The target is a bacterial HigA family addiction module antitoxin, possibly a single domain of it: MKKLMNVHPGEILSDVIEELGISTYRLAKETHIPASNLYDIIAGKRGITADISVRLGRFFEQSDQFWLNIQNSYEFRK

The starting nanobody, numbered sequentially along the chain like the target, is: QVQLVESGGGPVEAGGSLRLSCAASGRTSGIVLFAWFRQAPGKEREFLSVLTWRSGRTSIADSVKGRFTMSRDPAKITVYLQMNGLKPEDTAVYYCAALAPIRDPGGRFLRADADWGQGTQVTVSS

Every structure and outcome here is a prediction, and none comes from a binding measurement.

What does Ser59Thr/Arg111Trp do to the nanobody? It scores below the starting design. In CDR2, Ser59 only grazes the target's Asn6, Ile70 and Ser73, while Arg111 in CDR3 forms a salt bridge with the target's Glu61. Tryptophan cannot keep that charge pairing, but the mutant has no reliable modelled pose, so the cause stays open.

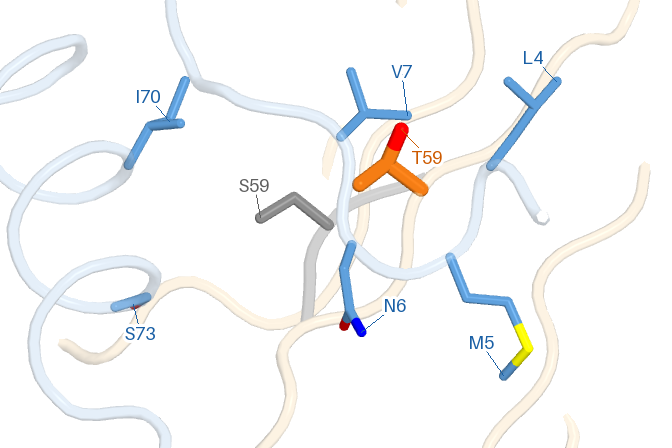
Ser59Thr near the target's Asn6, Ile70 and Ser73, with the old side chain gray, the new one orange and target residues blue. Here and below, any dashes link polar atoms that lie close in one sampled model; the text counts only contacts that most of the models share.

How does Leu33Arg/Val50Ile fare? It scores far below the starting design. Leu33 in CDR1 rests against the target's Phe66, and Val50 in CDR2 against its Ile70. A charge among these oily side chains is plausibly costly, though the mutant's placement is too uncertain to separate the two mutations.

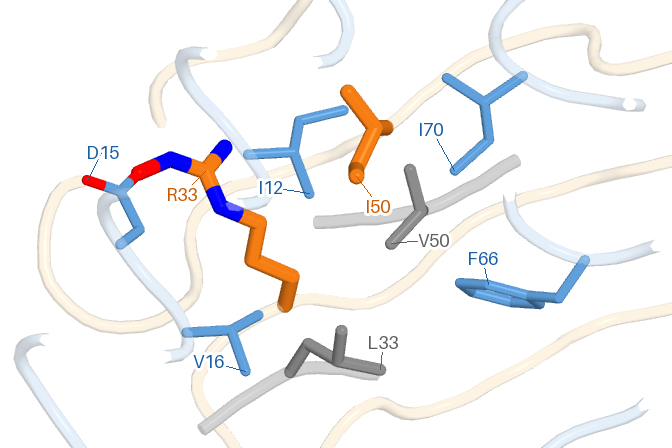
Leu33Arg/Val50Ile with the target's Ile12, Val16, Phe66 and Ile70.

What about Pro101Ala, in CDR3? It outperforms the starting design in silico and becomes the current lead. Alanine only brushes the target's Leu20, where proline sat snugly, but the binder's Arg103 gains a hydrogen bond to the backbone of the target's Glu19. Removing the rigid ring may let the loop settle more favorably.

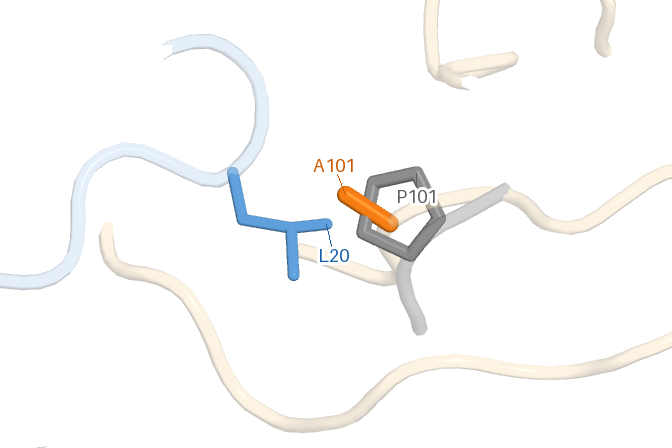
Pro101Ala beside the target's Leu20.

Where does Val50Phe/Leu99Val land? Far below the current lead. Residue 50 trades the target's Phe66 and Ile70 for Ile12, and residue 99 in CDR3 moves from the target's Phe60 to Phe66. The whole pose shifts, pulling the binder's framework Phe47 off the target's Phe66 and Asn69. The new ring may be too bulky, although the shorter residue 99 could also contribute.

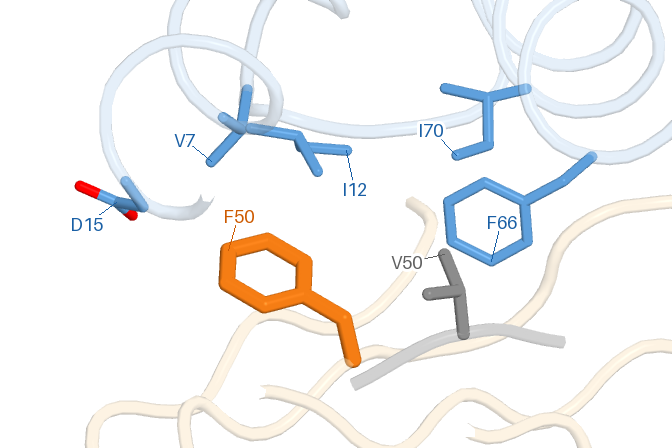
Val50Phe among the target's Ile12, Phe66 and Ile70.

What comes of Leu33Met/Ala114Gln? The pair scores far above the current lead and takes its place. Methionine keeps leucine's contact with the target's Phe66 and also reaches Val16. In CDR3, Ala114 hardly meets the target's Glu61, whereas glutamine hydrogen-bonds to its Gln62. Both longer side chains find new partners, and either could account for the gain.

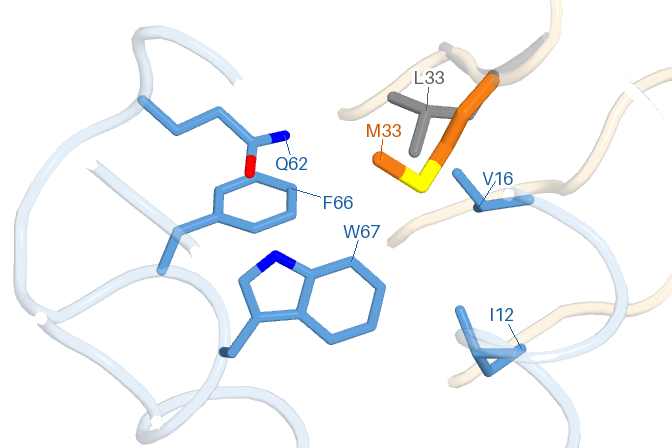
Leu33Met with the target's Val16, Gln62 and Phe66.

How does CDR3 respond to Phe109Met/Ala112Phe? The design underperforms the current lead in silico by a wide margin. Phe109 lies against the target's Leu20, Ile22 and Phe59, while methionine merely skims the first two. Phe112 spreads beyond alanine's partner, the target's Phe60, onto Leu20, Phe59 and Glu61. Meanwhile the binder's Val32, Met33 and Phe47 lose contacts, suggesting that moving the ring unsettles the wider fit.

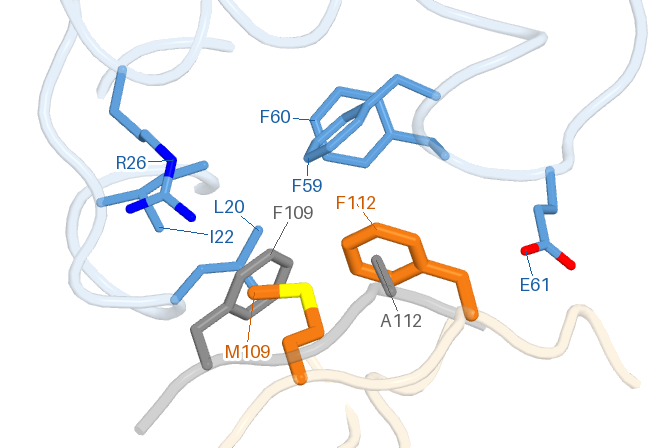
Phe109Met/Ala112Phe with the target's Leu20, Ile22, Phe59 and Phe60.

What is the effect of Ala100Asn/Arg103His, also in CDR3? It scores below the current lead. Residue 100 has no lasting target contact in either form. Arg103 hydrogen-bonds to the backbone of the target's Glu19 and Leu20, and the shorter histidine keeps only the Leu20 bond. That may explain the drop, but an effect of asparagine on loop shape cannot be excluded.

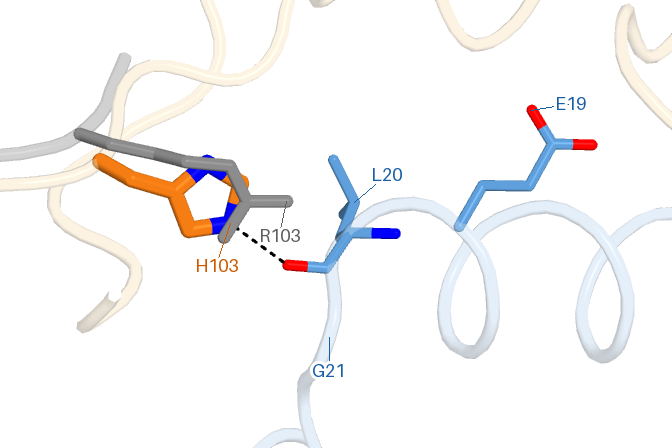
Arg103His near the target's Glu19, Leu20 and Gly21.

What does Ala112Pro do by itself? It scores level with the current lead and is not kept. Proline extends alanine's contact with the target's Phe60 to Phe59, while the binder's Gln114 loses its hydrogen bond to the target's Gln62. The two effects may cancel, or both may be minor.

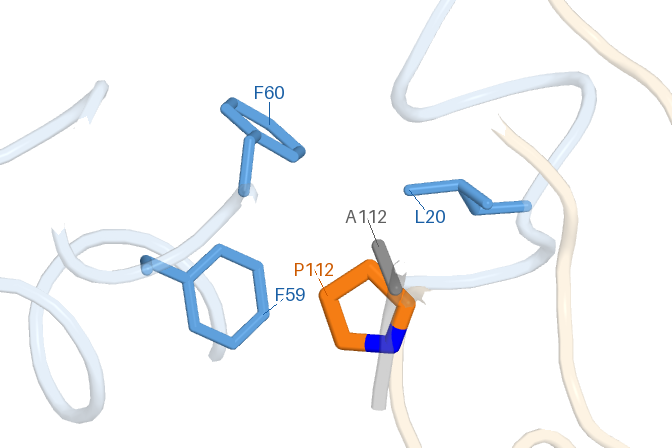
Ala112Pro beside the target's Phe59 and Phe60.

How does Val50Arg/Arg57Lys, in CDR2, compare? It falls far below the current lead, with no dependable pose. Val50 sits against the target's Ile70, and Arg57 lies along its Val7 and Ile12 while forming salt bridges with Glu11 and Asp15. Lysine preserves the positive charge, so arginine in valine's hydrophobic spot is the likelier culprit, though neither mutation is tested alone.

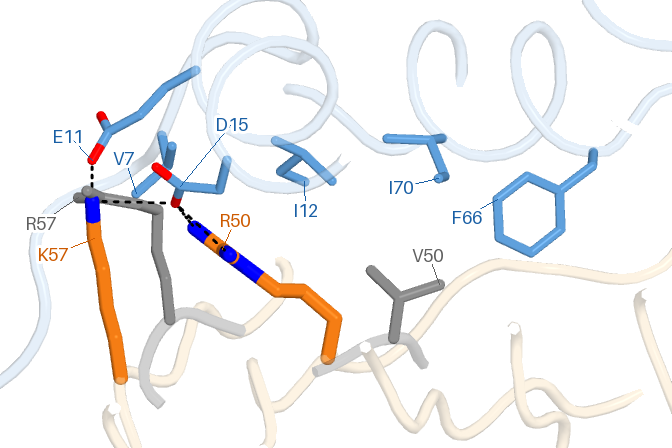
Val50Arg/Arg57Lys with the target's Glu11, Asp15, Phe66 and Ile70.

What happens with Arg54Leu/Phe109Pro? The pair scores well below the current lead. In CDR2, Leu54 retains arginine's packing and backbone hydrogen bond with the target's Glu19, though it gives up a positive charge beside that acid. Pro109 keeps the target's Ile22 but loses Leu20 and Phe59. The reduced hydrophobic cover, or proline's constraint on the backbone, may be responsible.

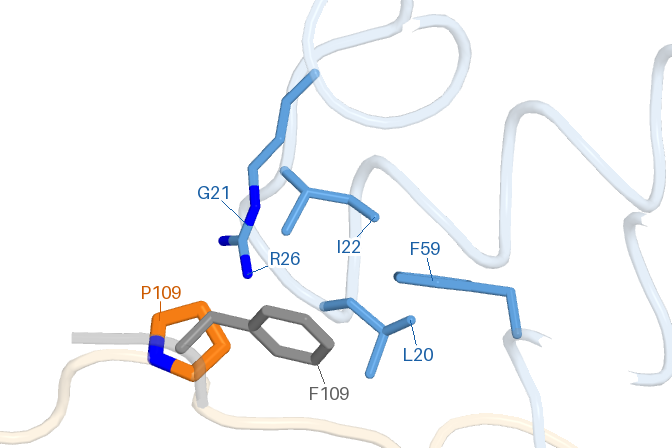
Phe109Pro with the target's Leu20, Ile22 and Phe59.

What does Asp113Gln change? It ties with the current lead, which stays. Asp113 in CDR3 is close to the target's Glu61, another negative charge, and neutral glutamine makes only glancing contact there. Removing the apparent repulsion brings no benefit, so it is probably weak.

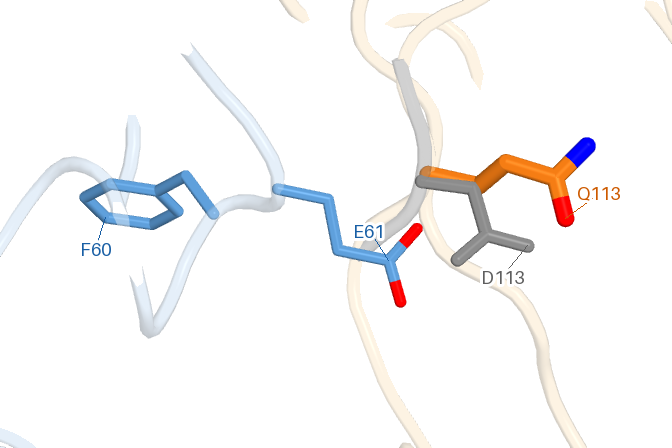
Asp113Gln near the target's Phe60 and Glu61.

And Ser55Glu, in CDR2? It scores about the same as the current lead and is not carried forward. Serine hydrogen-bonds to the target's Asp15, while glutamate presses against that residue and brings a like charge close. The contacts would suggest a penalty and do not explain its absence.

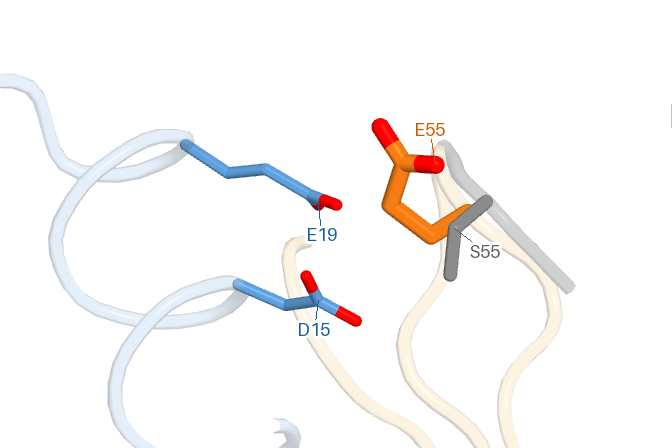
Ser55Glu near the target's Asp15 and Glu19.

How does Met33Thr perform? It underperforms the current lead in silico. Methionine spans the target's Val16 and Phe66, but threonine just grazes Val16, and the binder's Ala35 also loses Phe66. A short, polar side chain appears to leave this hydrophobic site underfilled.

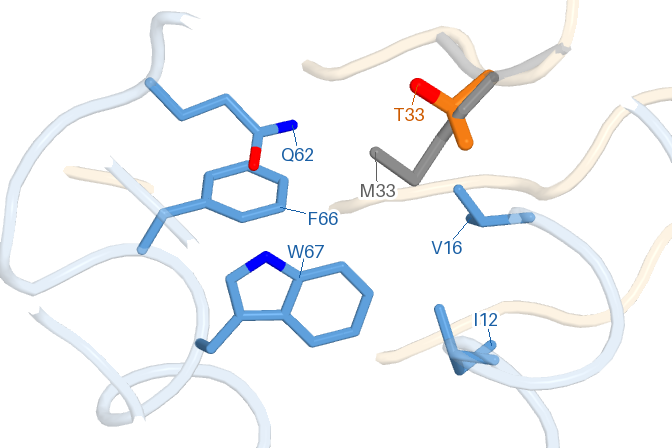
Met33Thr with the target's Val16 and Phe66.

Where does Arg57Tyr/Phe109Tyr rank? Below the current lead. Tyr57 lies against the target's Val7, Glu11 and Asp15 but cannot form arginine's salt bridges, although the binder's Arg54 picks one up with Asp15. Tyr109 keeps phenylalanine's partners and adds the target's Arg26. The lost charge at 57 is a reasonable suspect, but the paired mutations leave that unproven.

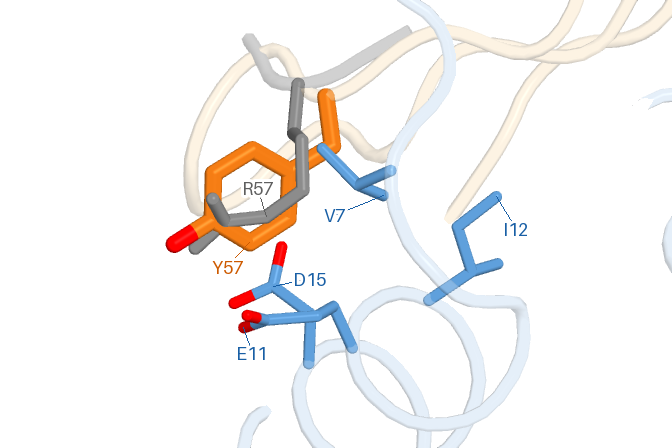
Arg57Tyr with the target's Val7, Glu11, Ile12 and Asp15.

What does Met33Phe bring? It scores far below the current lead. Phenylalanine touches the same target residues as methionine, Val16 and Phe66, yet the binder's Ala35, Arg57 and Ala112 lose their contacts with the target's Phe66, Ile12 and Phe60, respectively. A broad, rigid ring may prop the surfaces apart where a flexible chain fits between them.

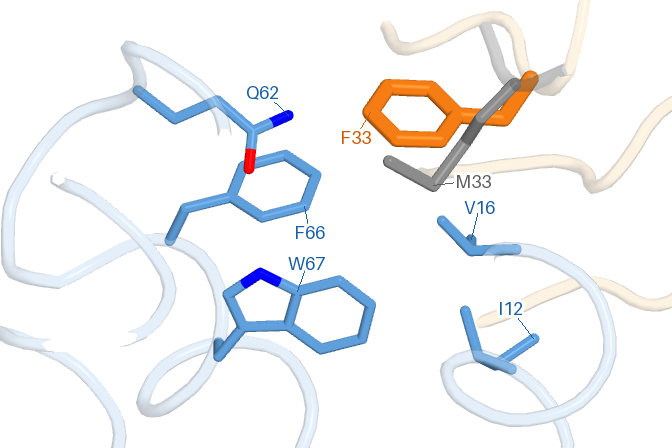
Met33Phe among the target's Ile12, Val16 and Phe66.

How does Val32Ala/Ala112Pro turn out? It outperforms the current lead in silico, and both mutations are kept. In CDR1, Ala32 retains valine's contacts with the target's Glu19 and Leu20 and adds Val16. Pro112 again reaches the target's Phe59 as well as Phe60, and the binder's Ala101 now rests on the target's Leu20. Since Ala112Pro alone was neutral, the gain points to Val32Ala, by itself or together with the proline. The smaller side chain may allow a closer approach.

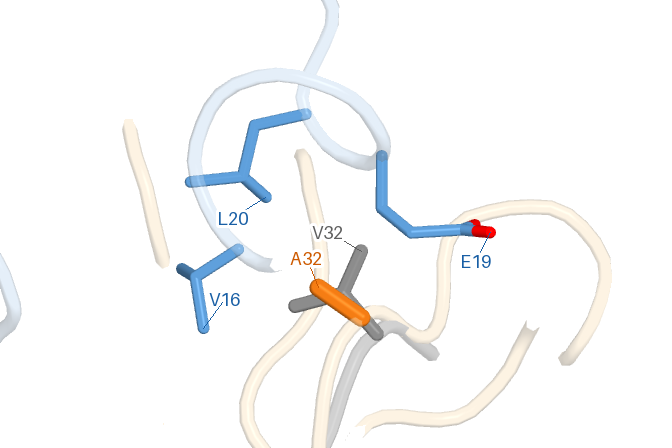
Val32Ala beside the target's Val16, Glu19 and Leu20.

What follows from Thr52Arg/Asp113Ile? The design scores far below the current lead. Thr52 in CDR2 touches the target's Ile12 and hydrogen-bonds to Asp15. Arginine still meets Asp15 but loses the bond and Ile12, and forms no salt bridge. Ile113 hardly touches the target's Glu61, much like the harmless glutamine earlier. Suspicion therefore leans toward crowding at 52, especially as the binder's Ala32, Ala35 and Phe47 also lose contacts.

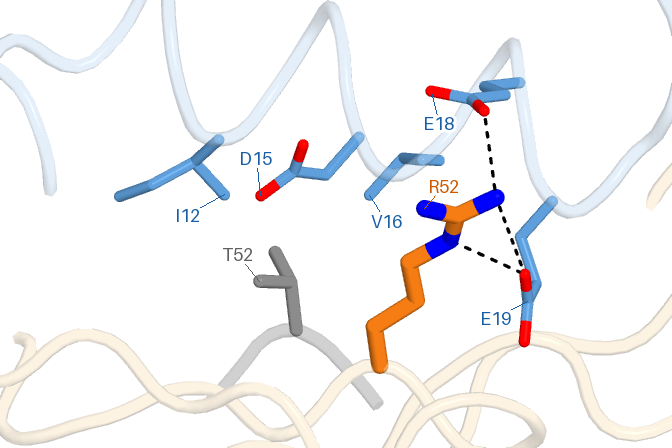
Thr52Arg with the target's Ile12, Asp15 and Val16.

What about Phe109Leu? It scores on a par with the current lead, which is retained. Phenylalanine here contacts the target's Leu20, Ile22, Arg26 and Phe59. Leucine keeps Leu20 and Ile22, gives up Phe59 and makes a backbone hydrogen bond with Arg26. An aromatic ring seems optional, provided Leu20 and Ile22 stay covered.

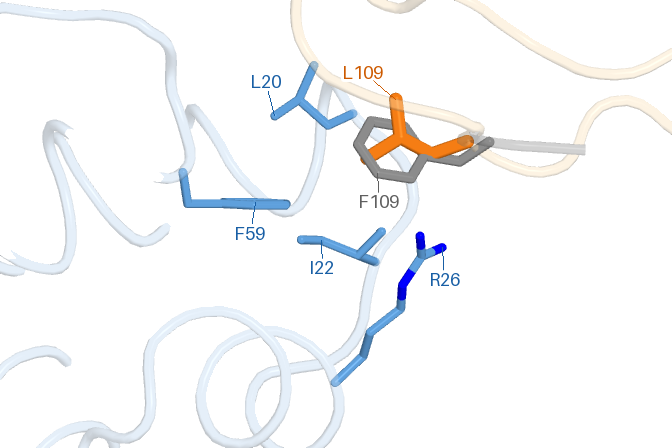
Phe109Leu with the target's Leu20, Ile22, Arg26 and Phe59.

How does Met33Tyr/Ala101Tyr fare? It underperforms the current lead heavily in silico. Tyr33 keeps the target's Val16 and Phe66 and adds a hydrogen bond to its Gln62. Tyr101 extends from the target's Leu20 to Ile22 and hydrogen-bonds to Arg26. However, the binder's Ala35, Val50 and Ser59 lose contacts. The pattern resembles Met33Phe and suggests excess bulk at 33, though Tyr101 may share the blame.

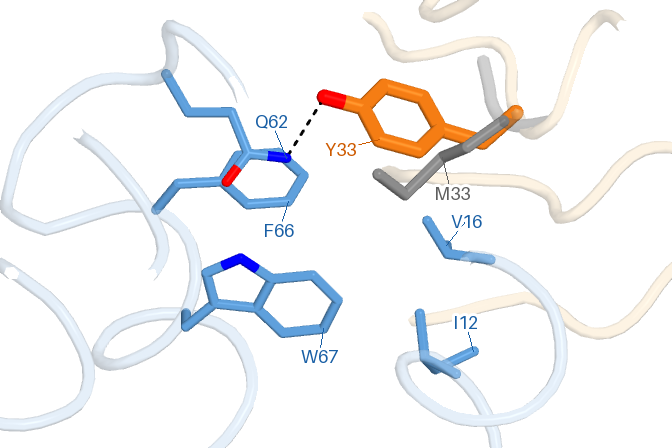
Met33Tyr with the target's Val16, Gln62 and Phe66.

The best design overall carries Val32Ala/Leu33Met/Pro101Ala/Ala112Pro/Ala114Gln. It scores far above the starting nanobody, and its interface is predicted with confidence: QVQLVESGGGPVEAGGSLRLSCAASGRTSGIAMFAWFRQAPGKEREFLSVLTWRSGRTSIADSVKGRFTMSRDPAKITVYLQMNGLKPEDTAVYYCAALAAIRDPGGRFLRPDQDWGQGTQVTVSS

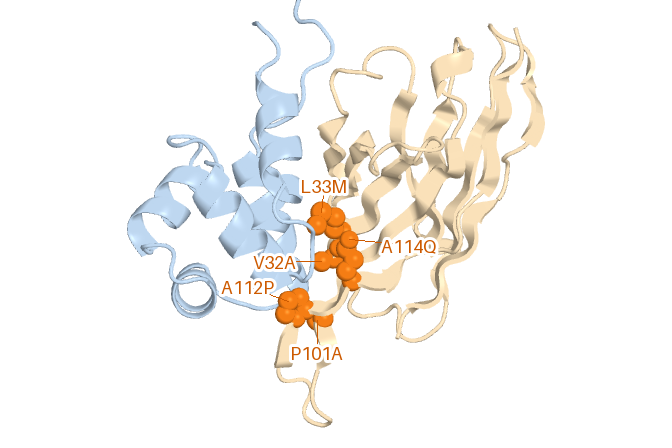
The final complex, with the target pale blue, the binder pale orange and side chains that differ from the start as orange spheres.

The predictions favor a binder that covers this target's hydrophobic, largely helical face with carefully sized side chains. Around the target's Ile12, Val16, Phe66 and Ile70, they favor flexible methionine at binder position 33 and compact valine at 50, supported by Ala35 and the framework's Phe37 and Phe47. Alanines at 32 and 101 suit the approach to the target's Leu20. Position 109 takes phenylalanine or leucine over the target's Leu20 and Ile22, while Leu99 and a small residue at 112, alanine or proline, meet its Phe60.

Among the polar contacts, the favored design keeps Arg57 against the target's Glu11 and Asp15, Thr52 bonded to Asp15, and Arg54 beside Glu18 and Glu19. Its Arg103 bonds to the backbone of the target's Glu19 and Leu20, and Gln114 reaches the target's Gln62. Binder positions 55 and 113 tolerate the charge changes tried there alone.

The clearest things to avoid are an aromatic ring or a short polar residue at 33. With less certainty, since they come from paired mutations, the predictions also disfavor arginine at 33, 50 or 52, phenylalanine at 50 or 112, and methionine or proline at 109. New contacts at a mutated residue count for little in these models when the surrounding interface loosens to make room.